# Tuning an antibody Fv against a Prevotella DUF3127 protein

The target, a DUF3127 domain-containing protein from Prevotella sp. P2-180: MQVIAKIEKWAQQPDVQTQNGMTSKAQVVLRFPGGRNAEGFVGTVFGAVAGKPLAVGTIVVADVHFATHEYDGKVYQDVNIFDLMPLKSPQQ

The starting Fv: VH: QVQLVQSGAEVKKPGASVKVSCRASGYSDYYLTYSWVRQAPGQGLEWMGWILARGSGADYSQKLQGRVTMTTDTSTNTVYMELRTLQSDDTAVYYCARTWFFSLPPSEGSNEIVWGQGTTVTVSS VL: DVVMTQSPLSLPVTLGQPASISCRSSQSLLNSEGDTWLNWFQQGPGQSPRRLIYKASNRASGVPDRFSGSGSGTDFTLKISRVEAEDVGVYYCMQNFSREPTFGGGTKVEIK

Backbone model:
């Protein structure tokens, strides 16, 4: 799912073990357009995007995958962001 | 059964670039990744980097950083590896491999690696 | 970089006999969650590699039970309980513990 949002905050996290080796991990808070009542969500990014985060305030198209999983009888929500594409106005 | 089919052999001169394709049959998923591994004649295996199957996230070996670019085309389920500024020691068979990013997906318990058939790249003057 | 050292470089074997290949890493491959991030691959003549073992001792799907992996920390062993003709080829250990996965130099298994 692709959404337009503003990067509000980054939180670096410990690196994560993957089948491709140790990989960078970070959380990002994304804020939807909508004035003072705009909704937002937290997503997780991996790899180079997590290691060199885009500046706070950047407007992006985010490719977001919402998943669920069960562990020990509890249901969890994963919100993983596979791309953050900055919106740029081309020179006219 | 997933198969990875790579593009054909290439002969290049030093300083040129090569772009190898790797097309997957079957499904794609956000949590799939493609790795590239090369093998020089009579040598062992060398990891080059990995890319997300659906996205632009990639990570490259420090040795090749700045010379290698991996991209995806989700519409054709194809991954590309481009190596620039070729030298004679880049002569190798280049393999793509697909695996899950995490070893523990919630409902699918597969840690399998699928390999392409290899692409021979020869760099000679 | 994590350096992976294999021995022997060449291993002539007799059909039906056991074989053993060693791999040593320059640092521990045991992570904080108790997993050991060591893999074994096989590459037959003219073929693509395939994974035999992951996380030091787990057989990959479709791998015969004559293959087993053991070890922890920095010292690892791949064993073939009874070598078959199809087992010829080069065997590689590989670590995916660090940010940059690395392979051992390989061990060529051949029937004498």
């Amino acid at each position: 799912m692709q959404v337009i949002a503003k990067i509000e905050k980054w939180a670096q996290q410990p690196d994560v073990q993957t089948q491709n080796g140790m990989t960078s991990k970070a959380q990002v808070v994304l804020r939807f357009p909508g004035g003072r009542n705009a909704e937002g969500f937290v997503g997780t990014v991996f790899g180079a995007v997590a290691g060199k985060p885009l500046a706070v305030g950047t407007i992006v198209v985010a490719d977001v995958h919402f998943a669920t999983h069960e562990y020990d009888g509890k249901v969890y929500q994963d919100v993983n962001i596979f791309d953050l594409m900055p919106l740029k106005s081309p020179q006219q | 059964q997933v198969q990875l089919v790579q593009s054909g052999a290439e002969v290049k001169k030093p300083g040129a670039s090569v772009k190898v394709s790797c097309r997957a049959s079957g499904y794609s998923d956000y949590y799939l990744t493609y790795s590239w591994v090369r093998q020089a004649p009579g040598q062992g295996l060398e990891w080059m980097g990995w890319i997300l199957a659906r996205g632009s996230g990639a990570d490259y070996s420090q040795k090749l950083q700045g010379r290698v670019t991996m991209t995806t085309d989700t519409s054709t389920n194809t991954v590309y590896m481009e190596l620039r500024t070729l030298q004679s020691d880049d002569t190798a068979v280049y393999y793509c491999a697909r695996t899950w990013f995490f070893s523990l997906p919630p409902s699918e318990g597969s840690n399998e690696i699928v390999w392409g058939q290899g692409t021979t790249v020869t760099v000679s003057s | 970089d994590v350096v992976m050292t294999q021995s022997p470089l060449s291993l002539p074997v007799t059909l039906g006999q056991p074989a053993s290949i060693s791999c040593r890493s320059s640092q521990s491959l045991l992570n904080s969650e108790g997993d050991t991030w060591l893999n074994w691959f096989q590459q037959g003549p003219g073929q693509s590699p395939r994974r035999l073992i992951y996380k030091a001792s787990n057989r990959a799907s479709g791998v015969p039970d004559r293959f087993s992996g053991s070890g922890s920390g920095t010292d690892f062993t791949l064993k073939i309980s009874r070598v078959e003709a199809e087992d010829v080829g080069v065997y590689y250990c590989m670590q995916n513990f660090s940010r940059e996965p690395t392979f051992g130099g390989g061990t060529k298994v051949e029937i004498k």

The site combines a polar loop (V16 to T23), a strand surface (F46, D63, H65, N80, F82, D83) and nearby helical A48 and V49. Antibody residues carry a chain label, all others are the target's, and numbering is sequential along each chain.

All structures and binding changes here are predictions, not measurements. Each step is compared with the baseline, the best design so far. Substitutions come in groups, so individual explanations are inferences.

## Step 1

Problem: What follows from heavy-chain Y to E at position 30, with light-chain N to Y at 31 and R to D at 99?

Solution: The predicted effect is strongly negative, and no reliable pose emerges. Heavy-chain Y30 bonded to D63 and light-chain R99 paired with D15, so both new acids may face like charges.

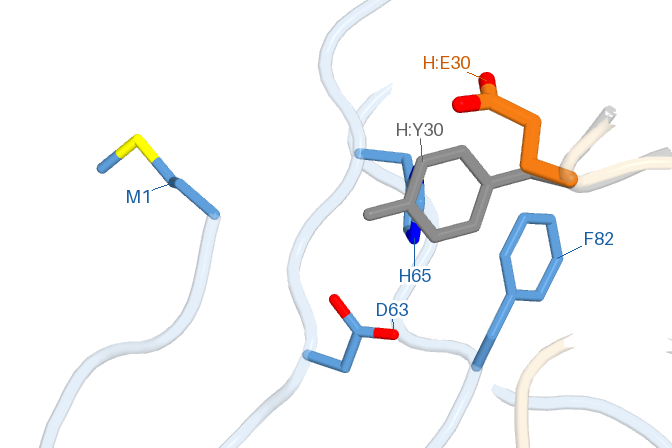
Heavy-chain Y to E at 30 near D63, H65 and F82, with the old side chain gray, the new orange and the target blue. The close-ups each come from a single predicted structure, whose polar contacts are dashed; the text follows the consensus of the predictions, so the two can differ.

## Step 2

Problem: What about heavy-chain S to P at position 56 and F to L at 101, with light-chain W to Y at 37?

Solution: The set is computed to be unfavorable. In CDR-H2, proline lacks serine's hydrogen-bond donors and loses its bonds to D83. In CDR-H3, the smaller leucine keeps T18 and F46 but misses T23.

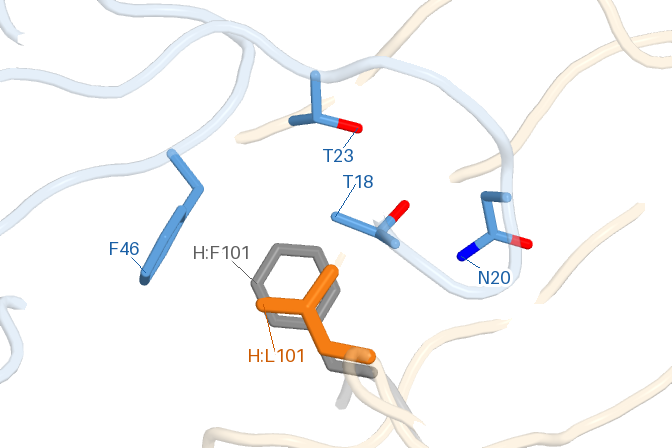
Heavy-chain F to L at 101 near T18, T23 and F46.

## Step 3

Problem: How do heavy-chain Y to D at position 30 and N to Y at 111 fare with light-chain R to S at 99?

Solution: They are predicted to destabilize the complex. The short aspartate bonds to H65 but gives up D63 and F82, and serine cannot form arginine's salt bridge with D15. New tyrosine packing on Q19 apparently cannot compensate.

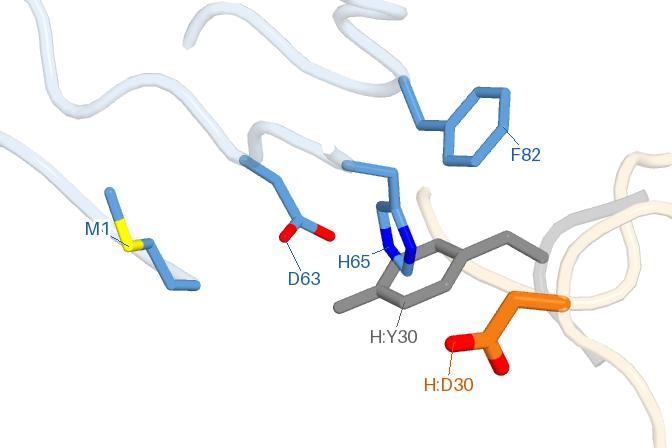
Heavy-chain Y to D at 30 near D63, H65 and F82.

## Step 4

Problem: What comes of heavy-chain S to T at position 35 and T to Q at 99, with light-chain F to R at 97?

Solution: The predicted effect is positive, and this becomes the baseline. Heavy-chain T35 retains the hydrogen bond to N20, while the longer heavy-chain Q99 switches from Q19 to N20. Light-chain R97 bonds to Q17 through its side chain, where phenylalanine used backbone. Polar partners plausibly suit this amide-rich loop.

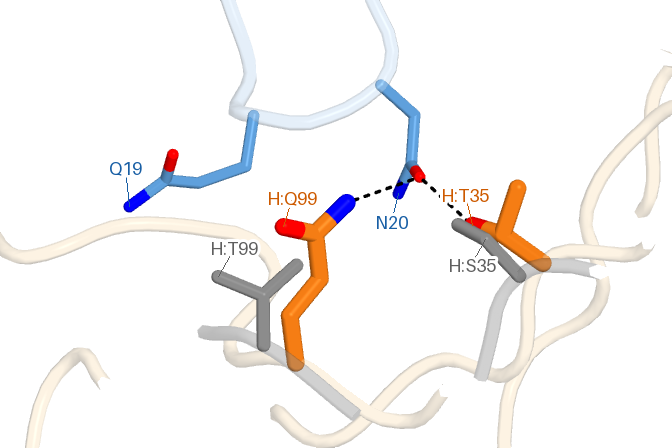
Heavy-chain T to Q at 99 and S to T at 35, beside Q19 and N20.

## Step 5

Problem: What if heavy-chain F to K at position 101 joins light-chain W to Y at 37 and N to Q at 96?

Solution: The result is computed to be highly unfavorable. Lysine loses T23 and brings charge beside hydrophobic F46. Tyrosine drops tryptophan's contact with Q19, and glutamine loses asparagine's bond to the Q19 backbone.

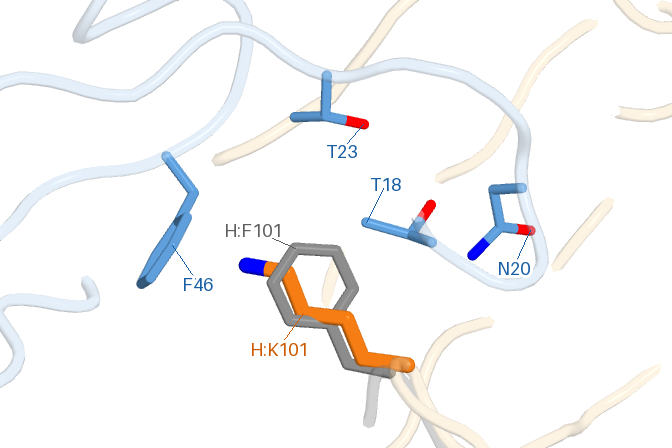
Heavy-chain F to K at 101 near T18, T23 and F46.

## Step 6

Problem: How does heavy-chain T to V at position 33 combine with light-chain W to Q at 37 and R to L at 97?

Solution: The predicted effect is negative. The nonpolar side chains of valine and leucine cannot keep the hydrogen bonds to N20 and Q17, respectively, and glutamine loses tryptophan's Q19 packing. New bonds elsewhere seem insufficient.

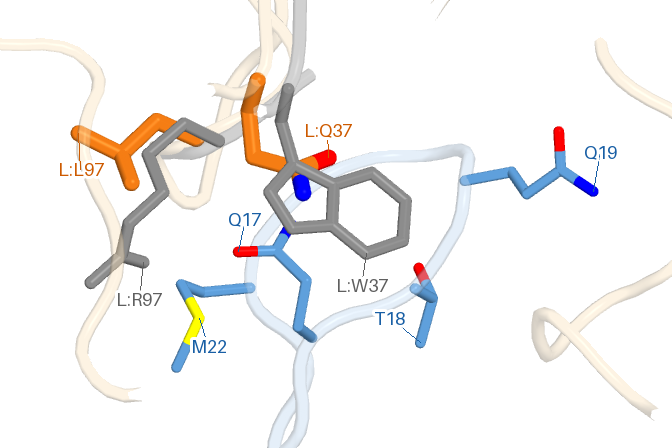
Light-chain W to Q at 37 and R to L at 97, near Q17 and Q19.

## Step 7

Problem: What happens with heavy-chain Y to K at position 31 and F to S at 102, plus light-chain R to I at 99?

Solution: Together they are predicted to destabilize the complex. The departing rings covered H65, F82 and F46, and neither replacement holds a lasting contact. Isoleucine also forfeits arginine's links to D15 and S24.

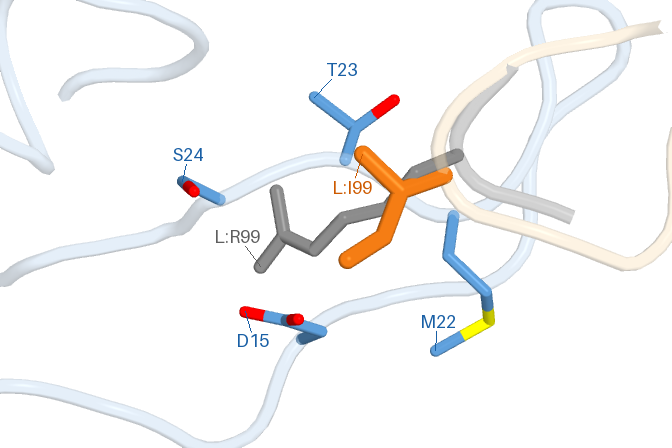
Light-chain R to I at 99 near D15, M22 and S24.

## Step 8

Problem: What about heavy-chain G to K at position 57, with light-chain S to G at 98 and R to K at 99?

Solution: The trio is computed to be favorable and becomes the baseline. Glycine preserves serine's backbone bond to M22, but both lysines only graze the target, and the D15 salt bridge disappears. The benefit may be indirect: heavy-chain R54 now pairs with D63, and heavy-chain S56 gains a backbone bond to D83.

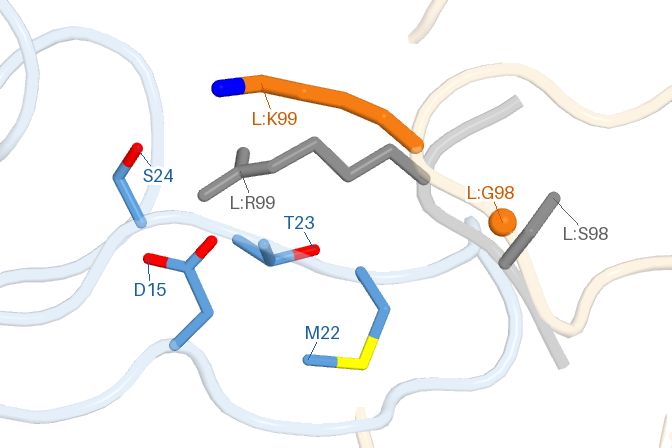
Light-chain R to K at 99 and S to G at 98, near D15, M22 and S24.

## Step 9

Problem: Where do heavy-chain S to K at position 56 and W to T at 100 lead, with light-chain N to K at 96?

Solution: The predicted effect is sharply negative, with no trustworthy pose. The serine bonded to D83, the tryptophan's backbone to Q19, and the asparagine to Q17 and Q19. Long lysines may not fit these short-range polar sites.

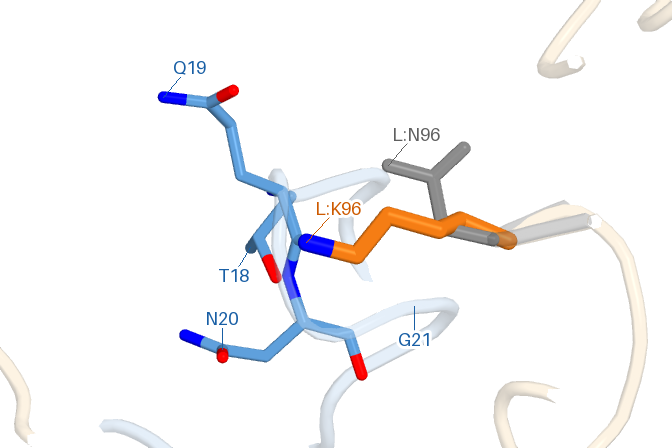
Light-chain N to K at 96, overlaid on the earlier pose near Q19 and N20.

## Step 10

Problem: How does the heavy chain take T to V at position 33, W to Y at 100 and F to A at 102?

Solution: These are predicted to destabilize the complex severely, leaving the pose uncertain. Valine lacks the hydroxyl that bonded to N20, and alanine is probably too small to cover T18 and F46.

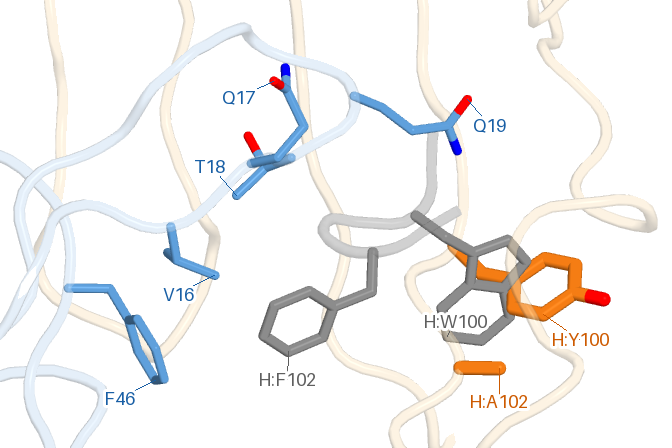
Heavy-chain F to A at 102 and W to Y at 100, overlaid on the earlier pose near T18, Q19 and F46.

## Step 11

Problem: What follows from heavy-chain K to S at position 57, Q to T at 99 and F to P at 102?

Solution: The combination is computed to be very unfavorable. Serine gains a bond to the F46 backbone, but threonine loses N20 and proline leaves F46. Neighboring bonds to Q19 and N20 also vanish, suggesting that proline distorts CDR-H3.

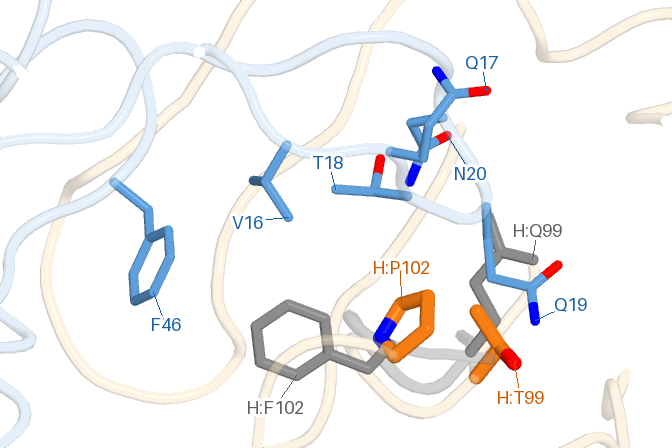
Heavy-chain F to P at 102 and Q to T at 99, near T18, N20 and F46.

## Step 12

Problem: What about heavy-chain Y to W at position 31, W to Y at 100 and S to L at 103?

Solution: They are predicted to stabilize the complex and enter the baseline. Heavy-chain W31 trades H65 contact and an N80 hydrogen bond for packing across F46, N80 and F82, plausibly suiting its broader ring. Heavy-chain Y100 keeps the backbone bond to Q19, suggesting that step 10's trouble lay elsewhere. Leucine, like serine, rests against Q19.

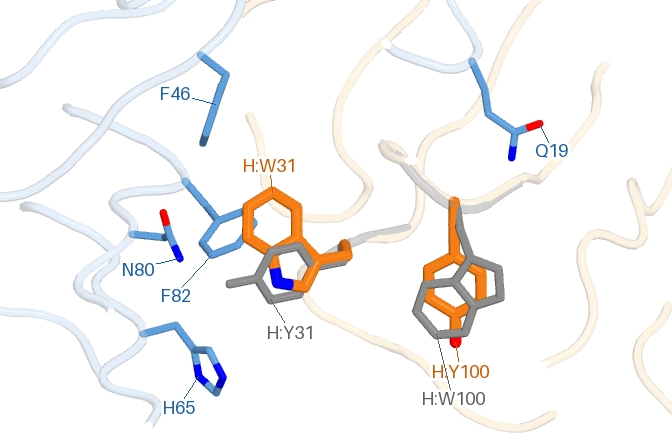
Heavy-chain Y to W at 31 and W to Y at 100, near Q19, F46 and F82.

## Step 13

Problem: How does heavy-chain G to N at position 55 fare with light-chain N to L at 96 and R to Q at 97?

Solution: The predicted effect is negative. The new asparagine bonds to the F82 backbone, but leucine swaps a Q19 backbone bond for packing, and glutamine loses arginine's bond to Q17. Hydrogen bonding to this loop seems hard to replace.

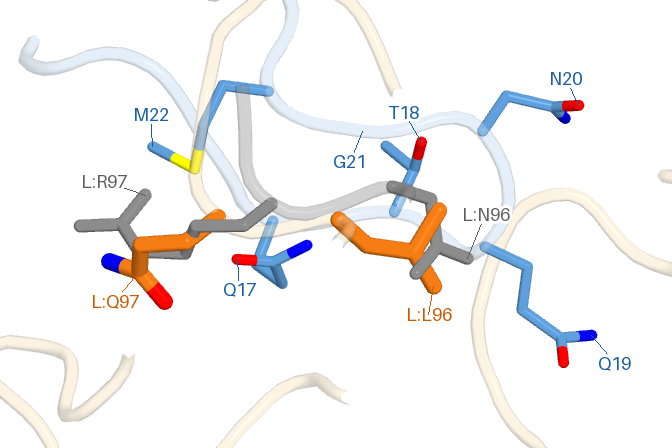
Light-chain N to L at 96 and R to Q at 97, beside Q17 and Q19.

## Step 14

Problem: What comes of heavy-chain Y to M at position 30, L to I at 52 and L to N at 103?

Solution: The changes are computed to be unfavorable. Methionine keeps H65 and F82, and asparagine keeps Q19. Isoleucine only brushes F82, where leucine packed, so side-chain branching may matter.

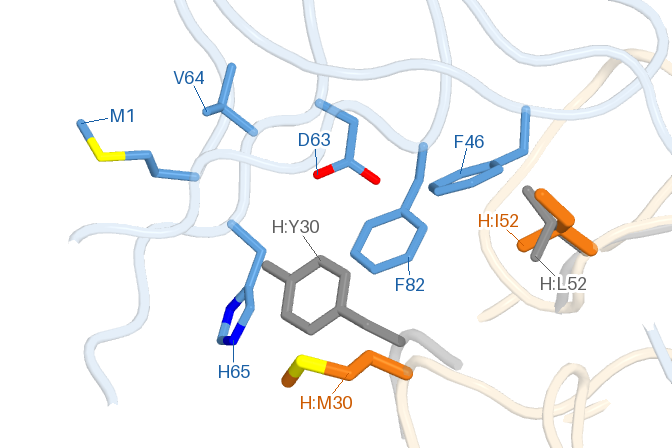
Heavy-chain Y to M at 30 and L to I at 52, near H65 and F82.

## Step 15

Problem: What happens with heavy-chain W to Y at position 31 and K to Y at 57, plus light-chain N to S at 96?

Solution: The predicted effect is strongly negative. Heavy-chain Y57 packs more widely than lysine, reaching F46, F82 and D83, but may crowd CDR-H2, which loses contacts with G47 and D83. Heavy-chain Y31 bonds to H65 and N80 but leaves F46, and serine loses the Q19 backbone bond.

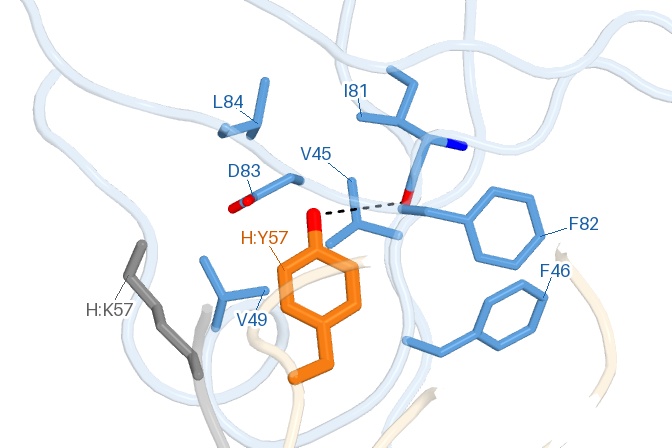
Heavy-chain K to Y at 57 near F46, V49, F82 and D83.

## What this target wants

The best design comes from step 12 and also carries the substitutions of steps 4 and 8. It is computed to be far more favorable than the start, with a confidently modelled interface.

Its sequence: VH: QVQLVQSGAEVKKPGASVKVSCRASGYSDYWLTYTWVRQAPGQGLEWMGWILARGSKADYSQKLQGRVTMTTDTSTNTVYMELRTLQSDDTAVYYCARQYFFLLPPSEGSNEIVWGQGTTVTVSS VL: DVVMTQSPLSLPVTLGQPASISCRSSQSLLNSEGDTWLNWFQQGPGQSPRRLIYKASNRASGVPDRFSGSGSGTDFTLKISRVEAEDVGVYYCMQNRGKEPTFGGGTKVEIK

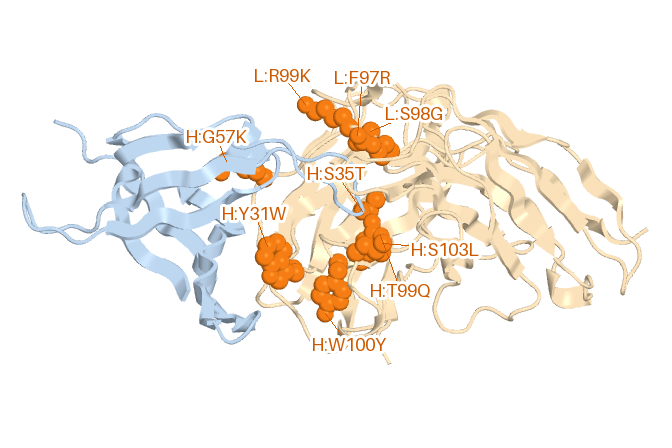
The final complex, with the target pale blue, the Fv pale orange and changed side chains as orange spheres.

Along Q17 to N20, the predictions favor hydrogen-bonding side chains: heavy-chain T33, T35 and Q99, and light-chain R51, N96 and R97. Over F46 and F82, they favor hydrophobic cover from heavy-chain Y30, W31, L52, F101 and F102. Heavy-chain R54 and S56 supply a positive charge for D63 and a small donor for D83, while the salt bridge to D15 appears dispensable.

They disfavor designs with acids at heavy-chain 30, non-aromatic residues at heavy-chain 101 or 102, or replacements for heavy-chain T33, heavy-chain S56 or light-chain N96. Above all, they favor keeping the loop's hydrogen bonds rather than trading them for extra packing.